# Changing a minibinder against Bacillus exosporium protein D

Target, exosporium protein D (possibly a single domain of it): MADYFLKNEKKYYKKNDRPCNSSNSDSNNCFIQNYTIFGTGDTPQDLDITTGIPRTVFENFTENHNKTLIKFSFSPAFATTIRLTIARLNHRSPLIFTLTPGDIKTFLVEDVLSITFSDTVAPSTLNLFIQQTNCICCSNSNNDESYYYNSCNDAY

Starting binder, 93 residues: SARAEIRRLVAEGEGLFARFLAVLEQLGPDTPEAAKKYRREAEEVLREGKSGKATTPAELAEMMRILRRMIRLLKAGIVWLRAKLAEVRRANQ

Predicted structure:
Amino acid sequence: MADYFLKNEKKYYKKNDRPCNSSNSDSNNCFIQNYTIFGTGDTPQDLDITTGIPRTVFENFTENHNKTLIKFSFSPAFATTIRLTIARLNHRSPLIFTLTPGDIKTFLVEDVLSITFSDTVAPSTLNLFIQQTNCICCSNSNNDESYYYNSCNDAY
Amino acid sequence: SARAEIRRLVAEGEGLFARFLAVLEQLGPDTPEAAKKYRREAEEVLREGKSGKATTPAELAEMMRILRRMIRLLKAGIVWLRAKLAEVRRANQ
């Protein structure tokens, strides 16, 4: 198994440090990347939630740090509640919110592991937008045989 | 056209609303409160869709979005309420 591979004459290494908590800097060799996890571009989309079926819309299988924006508008239809459960890295207990019909809210949450909507007693819909900002850092190693591809400064 | 699509969505919604009301009638006093509240919401959405008040492209797009959401909720509500009706009928045996 190779420690790296070449693409476009750049060496790509398989190891990363943990992501930084801030914007790129030269000393950290990091870059900011945004992902839309739910929605289309910058536009919210409806999430329909049926009784008895939880909807997990995001799972993070890494230890990377993130800042996750969650915006929603809860339709007042059917006058029911929804449980929002947000698990976070290195926290024993998830964040739990009870969403009430008519709620319009924006949350910014650090280090999200998962996002689940559940426990409705009647059909419900949520107009939902989720966007995640990651700081992606590459490992630096000063050895003779190897240069980092610094995806944080030179990826682009 | 956007107006033609709104008319189509209203017609589809009216058909589904009639089926939704039929299940409410069969449930009678066993009708969940959430369903009674949504009946009023769906009536208002259908009224607004028929009103022709939406005129700008943005208003027409929003009206179509609201109508399509109502259609999805009516379909889900019918399934949910029929399951509830079956529970009630079994309990009354």
């Amino acid at each position: 198994m190779a420690d790296y591979f070449l693409k476009n004459e750049k060496k790509y290494y398989k190891k990363n440090d943990r992501p930084c908590n801030s914007s790129n800097s030269d000393s950290n060799n990091c870059f900011i990347q945004n992902y839309t996890i739910f929605g289309t571009g910058d536009t919210p989309q409806d999430l329909d939630i049926t009784t008895g079926i939880p909807r997990t819309v995001f799972e993070n299988f890494t230890e990377n740090h993130n800042k996750t924006l969650i915006k929603f508008s809860f339709s007042p239809a059917f006058a029911t509640t929804i449980r929002l459960t947000i698990a976070r890295l290195n926290h024993r207990s998830p964040l739990i919110f009870t969403l009430t019909p008519g709620d319009i809210k924006t949350f910014l949450v650090e280090d999200v592991l998962s996002i689940t909507f559940s426990d409705t007693v009647a059909p419900s819909t949520l107009n939902l937008f989720i966007q995640q900002t990651n700081c992606i850092c590459c490992s630096n190693s000063n050895n003779d045989e190897s240069y980092y591809y610094n995806s944080c400064n030179d990826a682009y | 056209s956007a107006r033609a699509e709104i008319r189509r969505l209203v017609a589809e919604g009216e058909g589904l609303f009639a089926r939704f009301l039929a299940v409410l009638e069969q449930l009678g006093p066993d009708t969940p409160e959430a369903a009674k509240k949504y009946r009023r919401e769906a009536e208002e959405v259908l009224r607004e869709g028929k009103s022709g008040k939406a005129t700008t492209p943005a208003e027409l797009a929003e009206m179509m979005r609201i109508l399509r959401r109502m259609i999805r909720l009516l379909k889900a509500g019918i399934v949910w309420l029929r399951a509830k009706l079956a529970e009630v009928r079994r309990a009354n045996q």

The site combines a largely nonpolar loop surface, including target A77, F78, A79, A122 and P123, with strands carrying T125 and the acidic pair D46 and D48. The binder meets it mainly through helices 2 and 3.

All structures and outcomes here are computed rather than measured in an experiment. Each variant is made from, and compared with, the best design so far, called the baseline.

## 1. L73->Y and A76->V

In helix 3, binder L73 lies against target A77, F78, S124 and T125, and binder A76 against target P123. What happens when both grow larger?

Prediction: The modelled interface deteriorates sharply, leaving no reliable placement for the binder. Crowding is plausible, though either change could be responsible.

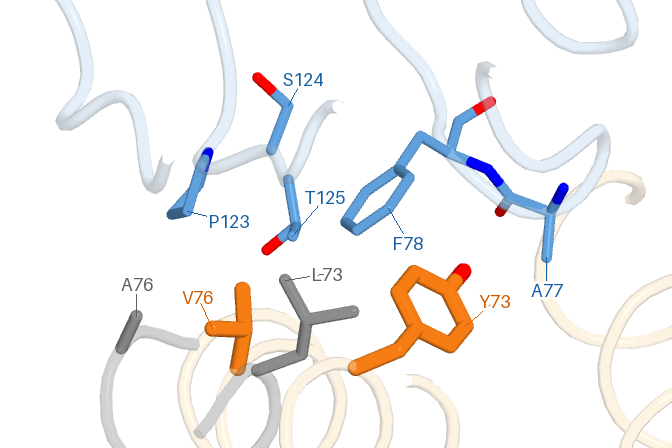
L73->Y and A76->V near target F78, P123 and T125, with old side chains gray, new ones orange and target residues blue. These views use one predicted model apiece and draw its polar contacts as dashes; the text goes by what most predictions agree on, which may be fewer bonds.

## 2. A76->K

Binder A76 rests its methyl group on target P123. What does a lysine do here?

Prediction: Predicted affinity is far lower, and the binding arrangement becomes uncertain. A long, charged side chain probably fits poorly against the proline ring.

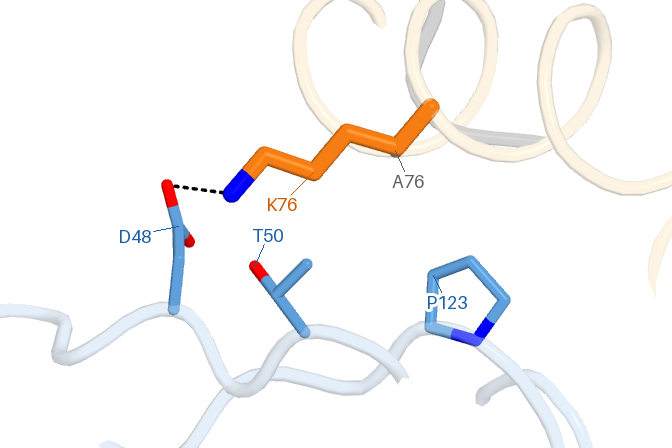
A76->K with target D48, T50 and P123.

## 3. E44->R and G77->S

Binder E44, in helix 2, has no stable target contact, while G77, in helix 3, grazes target F78 and P123. What follows from reversing one charge and adding a small hydroxyl side chain?

Prediction: The modelled interface improves, and both changes enter the baseline. R44 stays off the target, and S77 just brushes target P123. Binder K37 gains hydrogen bonds to the backbone of target P76 and F78, plus contact with A77, while binder F20 and A34 lose target F78 and binder Y38 loses target A77. A small shift in seating may explain the gain, but neither change can be credited alone.

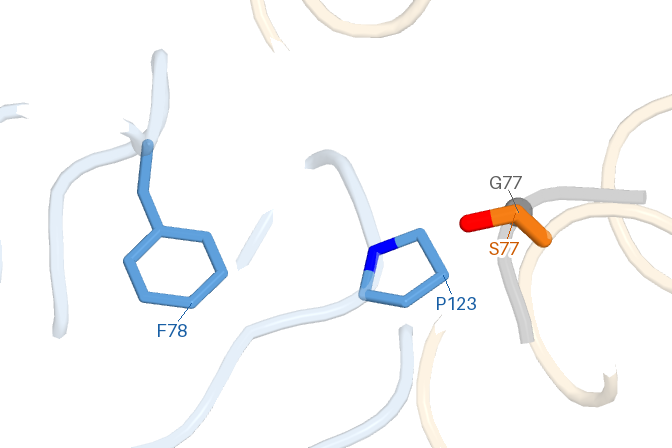
G77->S beside target F78 and P123.

## 4. Y38->I, E41->G, R72->Q and L73->K

In helix 2, binder Y38 touches target F78 and binder E41 touches target A77. In helix 3, R72 forms salt bridges with target D46 and D48, and L73 meets target F78, P123 and S124. What if all four change?

Prediction: There is a large predicted loss, with no dependable model of the complex. Removing a charge pairing while putting lysine against a nonpolar patch is a likely cause.

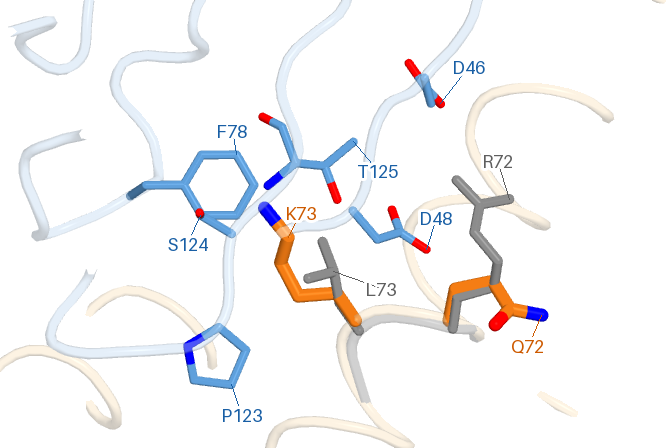
L73->K and R72->Q overlaid on the baseline pose, near target D46, D48, F78 and P123.

## 5. R69->S

Binder R69 reaches from helix 3 to target T125. How does a short serine compare?

Prediction: The modelled interaction gets weaker. S69 makes a hydrogen bond to target D46 but gives up T125, suggesting that the new bond does not replace arginine's reach and packing surface.

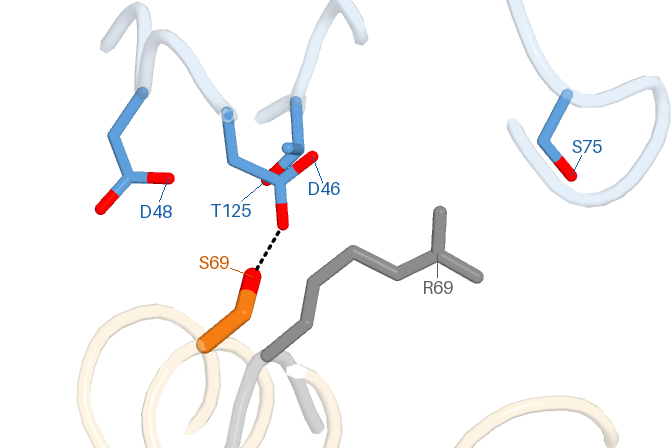
R69->S with target D46, D48, S75 and T125.

## 6. R72->V and L73->F

Binder R72 pairs with target D46 and D48, and binder L73 sits against target F78, P123 and S124. How do valine and phenylalanine fare?

Prediction: The variant is predicted to bind much more weakly, and its position is unresolved. Valine cannot form salt bridges, and the aromatic ring may be too bulky for leucine's space.

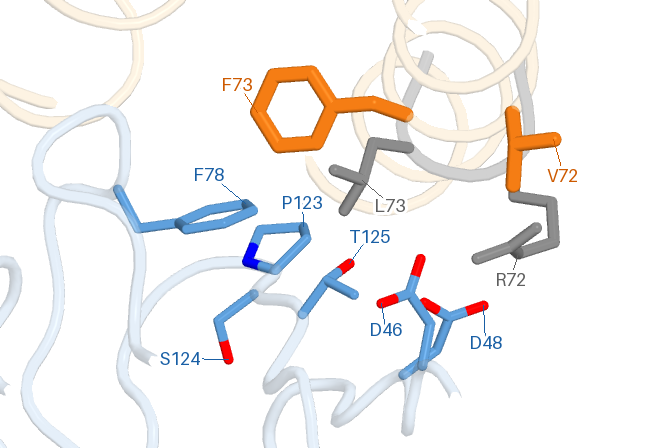
L73->F and R72->V near target D46, D48, F78 and P123.

## 7. R69->G and L73->A

What comes of trimming both binder R69, which touches target T125, and binder L73, which touches target F78, P123 and S124?

Prediction: The modelled interface deteriorates greatly, and no clear docking emerges. Both changes remove packing surface, and glycine may also loosen helix 3.

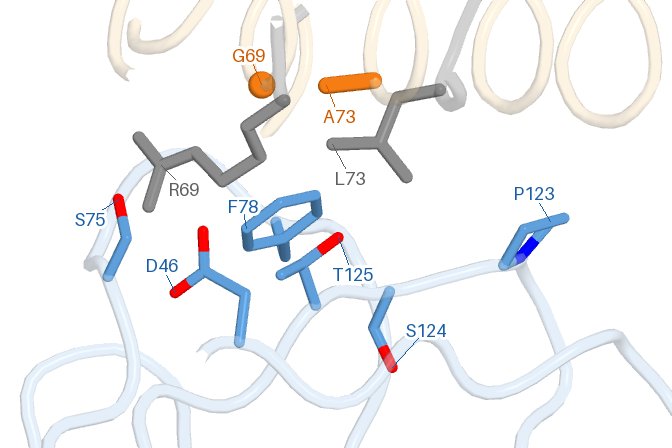
L73->A and R69->G with target F78, P123, S124 and T125.

## 8. A34->F, R65->E, R72->E and L73->K

Binder A34, in helix 2, skims target A79 and A122. In helix 3, R65 pairs with target D46, R72 with both aspartates, and L73 meets the target patch around F78 and P123. What do added bulk and rearranged charges do?

Prediction: Predicted affinity falls steeply, and new contacts cannot be assigned. The glutamates probably repel the target's aspartates, although the other changes may contribute.

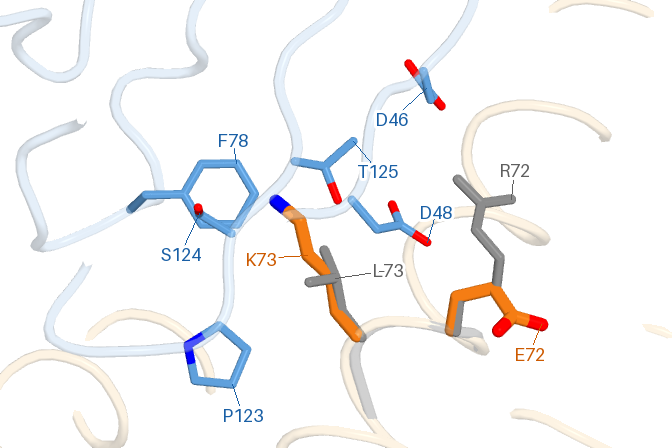
L73->K and R72->E superimposed on the baseline pose, beside target D46, D48, F78 and P123.

## 9. A2->S

Binder A2, at the start of helix 1, has no lasting contact with the target. Does a serine matter here?

Prediction: The modelled interface is essentially unchanged, and the baseline keeps alanine. S2 also stays clear of the target, which likely explains the result.

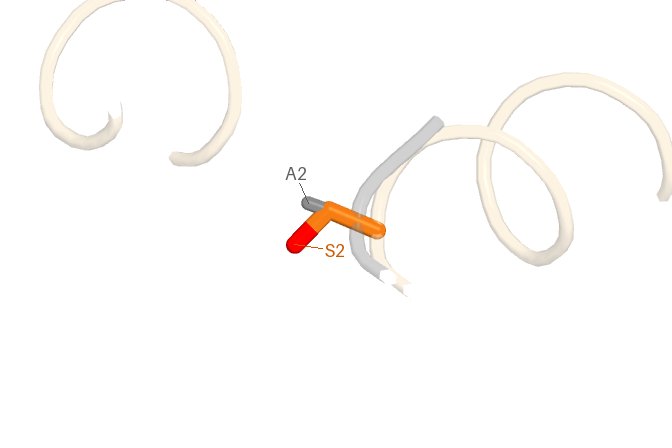
A2->S, with no target residue near enough to draw.

## 10. R72->A

Binder R72 bridges target D46 and D48. What happens when it alone becomes alanine?

Prediction: The modelled interaction gets far weaker, and the binder has no well-defined position. This isolated change suggests that arginine's reach to the acidic pair anchors the interface.

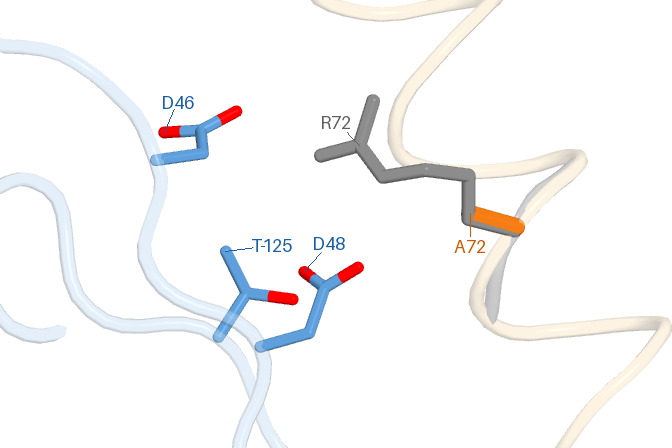
R72->A laid over the baseline pose, with target D46, D48 and T125.

## 11. Y38->V

Binder Y38 leans on target F78. How does a smaller hydrophobic residue perform?

Prediction: Predicted affinity is lower. V38 has no stable target contact, probably because it is too short. Binder W80 picks up target T51, while binder K37 loses target A77 and binder L73 loses target S124.

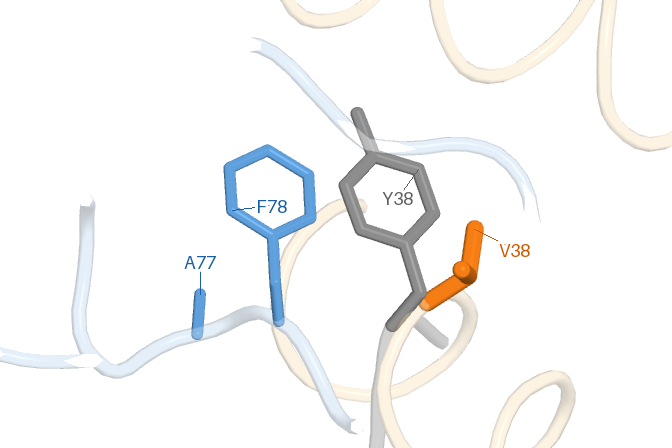
Y38->V beside target A77 and F78.

## 12. A34->R, Y38->E, R72->I and L73->K

Binder A34 lightly touches target A79 and A122, binder Y38 and L73 both meet target F78, and binder R72 holds the acidic pair. What if the first three become charged and the arginine becomes nonpolar?

Prediction: The predicted loss is large, and no trustworthy arrangement remains. The chemistry appears mismatched on both fronts, with charges facing nonpolar loops and isoleucine facing aspartates.

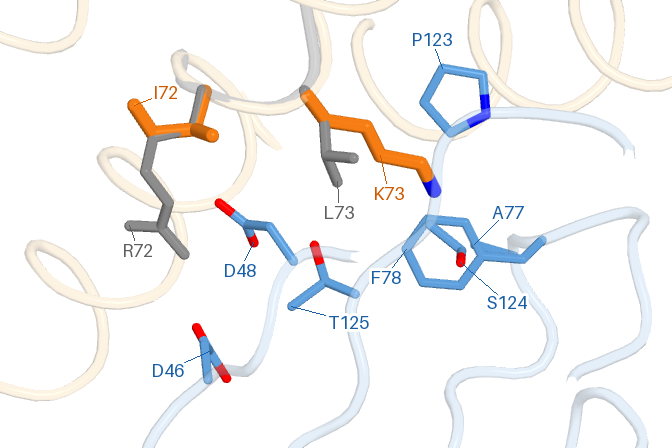
L73->K and R72->I overlaid on the baseline pose, near target D46, D48, F78 and P123.

## 13. E41->I, R69->N, A76->I and S77->E

Binder E41 contacts target A77, and binder R69 contacts target T125. Binder A76 and, more faintly, S77 touch target P123. How does replacing all four play out?

Prediction: This variant is predicted to bind far more weakly, without a settled placement. Larger side chains may crowd target P123, in line with the earlier changes at binder position 76, but the effects cannot be separated.

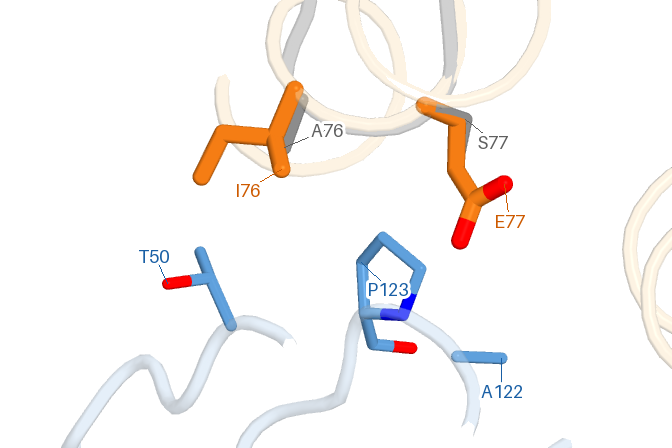
A76->I and S77->E placed on the baseline pose, with target T50, A122 and P123.

## 14. R39->Q, I66->L, I71->V and K84->E

Binder R39 in helix 2 and I66, I71 and K84 in helix 3 all lack stable target contacts. What does changing them together do?

Prediction: Predicted affinity is higher, and all four changes join the baseline. None of the new residues engages the target, so the contacts do not explain the gain.

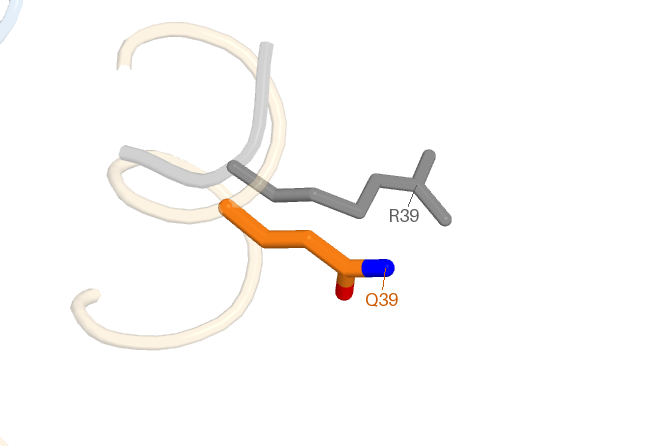
R39->Q, with no target residue close enough to show.

## 15. A34->L

Binder A34 only just reaches target A79 and A122. What is the effect of extending it to leucine?

Prediction: The modelled interface deteriorates severely. L34 does sit against both target alanines, and binder Y38 gains a hydrogen bond to the backbone of target P123, while binder L73 loses target S124. These contacts do not account for so large a loss, though the extra bulk may strain the fit.

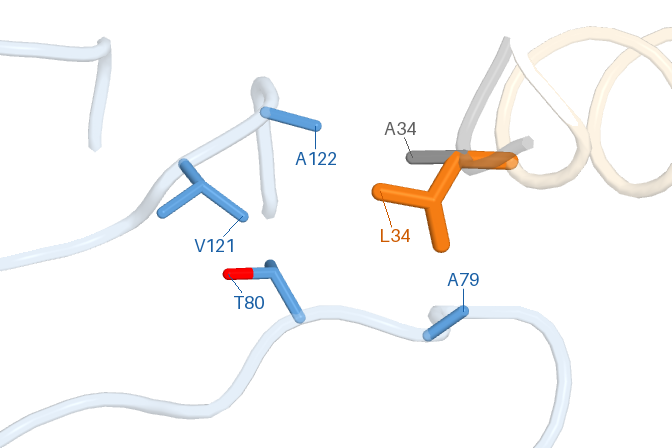
A34->L among target A79, T80, V121 and A122.

## 16. Y38->F and R72->Q

Binder Y38 contacts target F78, and binder R72 pairs with target D46 and D48 while lying along D48. What happens without the hydroxyl of one and the charge of the other?

Prediction: The modelled interaction gets much weaker, and the complex is poorly defined. Given R72->A, the missing salt bridges could be enough to explain this, leaving the hydroxyl's role open.

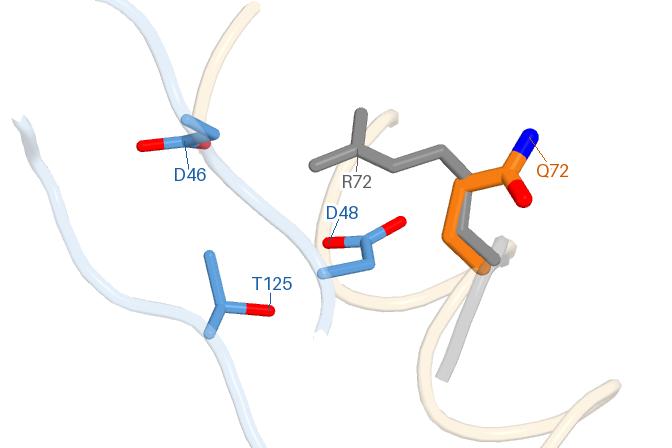
R72->Q superimposed on the baseline pose, with target D46, D48 and T125.

## 17. D30->N

Binder D30 lies in a loop and makes no persistent target contact. What does its neutral counterpart, asparagine, do?

Prediction: There is a large predicted gain, and N30 enters the baseline. It still makes no stable contact, but binder Y38 now rests against target A79 and A122 and hydrogen bonds to the A79 backbone. Binder R65 loses its salt bridge to target D46, and binder L73 loses target S124. The effect seems indirect, perhaps because the altered loop lets helix 2 settle differently.

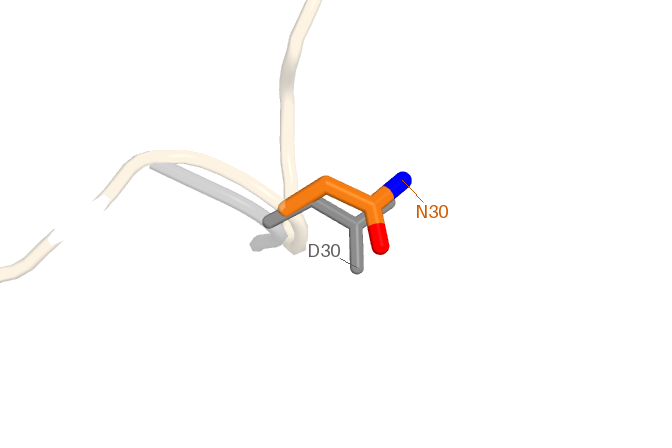
D30->N, with no target residue within drawing range.

## 18. R72->Y and S77->M

Binder R72 forms salt bridges with target D46 and D48, and binder S77 brushes target P123. How do two large, uncharged side chains compare?

Prediction: Predicted affinity is much lower. Y72 lies against target D48 and T125, and M77 against target P123. Binder R65 regains target D46 and binder L73 regains target S124 and T125, but binder Y38 loses its links to target A79 and A122. The added packing probably cannot replace arginine's salt bridges, though methionine may share the blame.

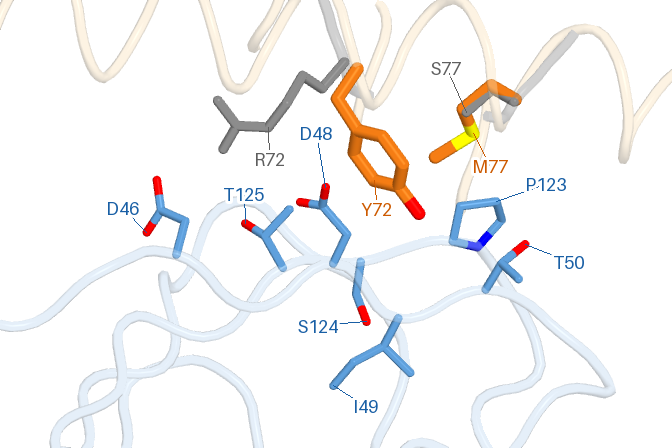
R72->Y and S77->M with target D46, D48, P123 and T125.

## Which design comes out best?

Variant 17 is the best and is predicted to bind far more tightly than the starting binder, with a confidently modelled interface. It carries D30->N, R39->Q, E44->R, I66->L, I71->V, G77->S and K84->E.

Final binder: SARAEIRRLVAEGEGLFARFLAVLEQLGPNTPEAAKKYQREAERVLREGKSGKATTPAELAEMMRLLRRMVRLLKASIVWLRAELAEVRRANQ

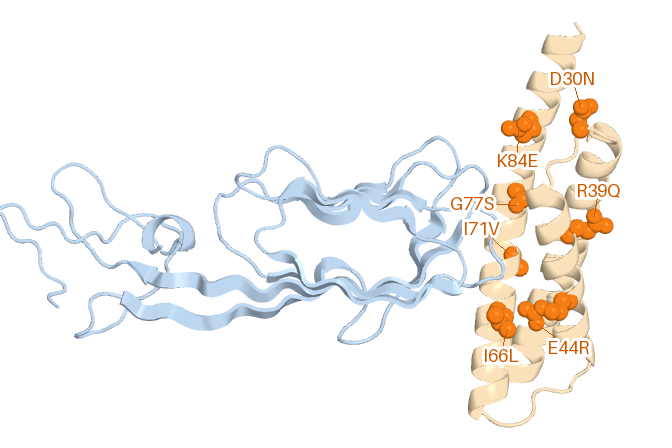
The whole final complex, with the target pale blue, the binder pale orange and side chains that differ from the start as orange spheres.

## What does this target want from a binder?

The predictions favor a long, positive side chain at binder position 72, where arginine pairs with target D46 and D48. They also prefer arginine to serine at position 69, which reaches target F78 and T125 in the final design.

Against the target's loops, they favor closely fitted nonpolar surfaces: binder L73 on target F78 and P123, and a small A76 on target P123. Every variant that replaces L73 fares far worse, although none changes it alone. Binder W80, never varied, covers target T51, A122 and P123.

From helix 2, binder Y38 supplies an aromatic ring against target F78 and hydrogen bonds to the backbone of target A79 and P123. Binder K37, also never varied, bonds to the backbone of target P76 and F78, and binder E41 touches target A77.

The predictions argue against removing the charge at binder position 72, shortening 38 or 69, and adding bulk at 34 or 76. They favor keeping these contact residues and making changes around them, as with the neutral asparagine at loop position 30.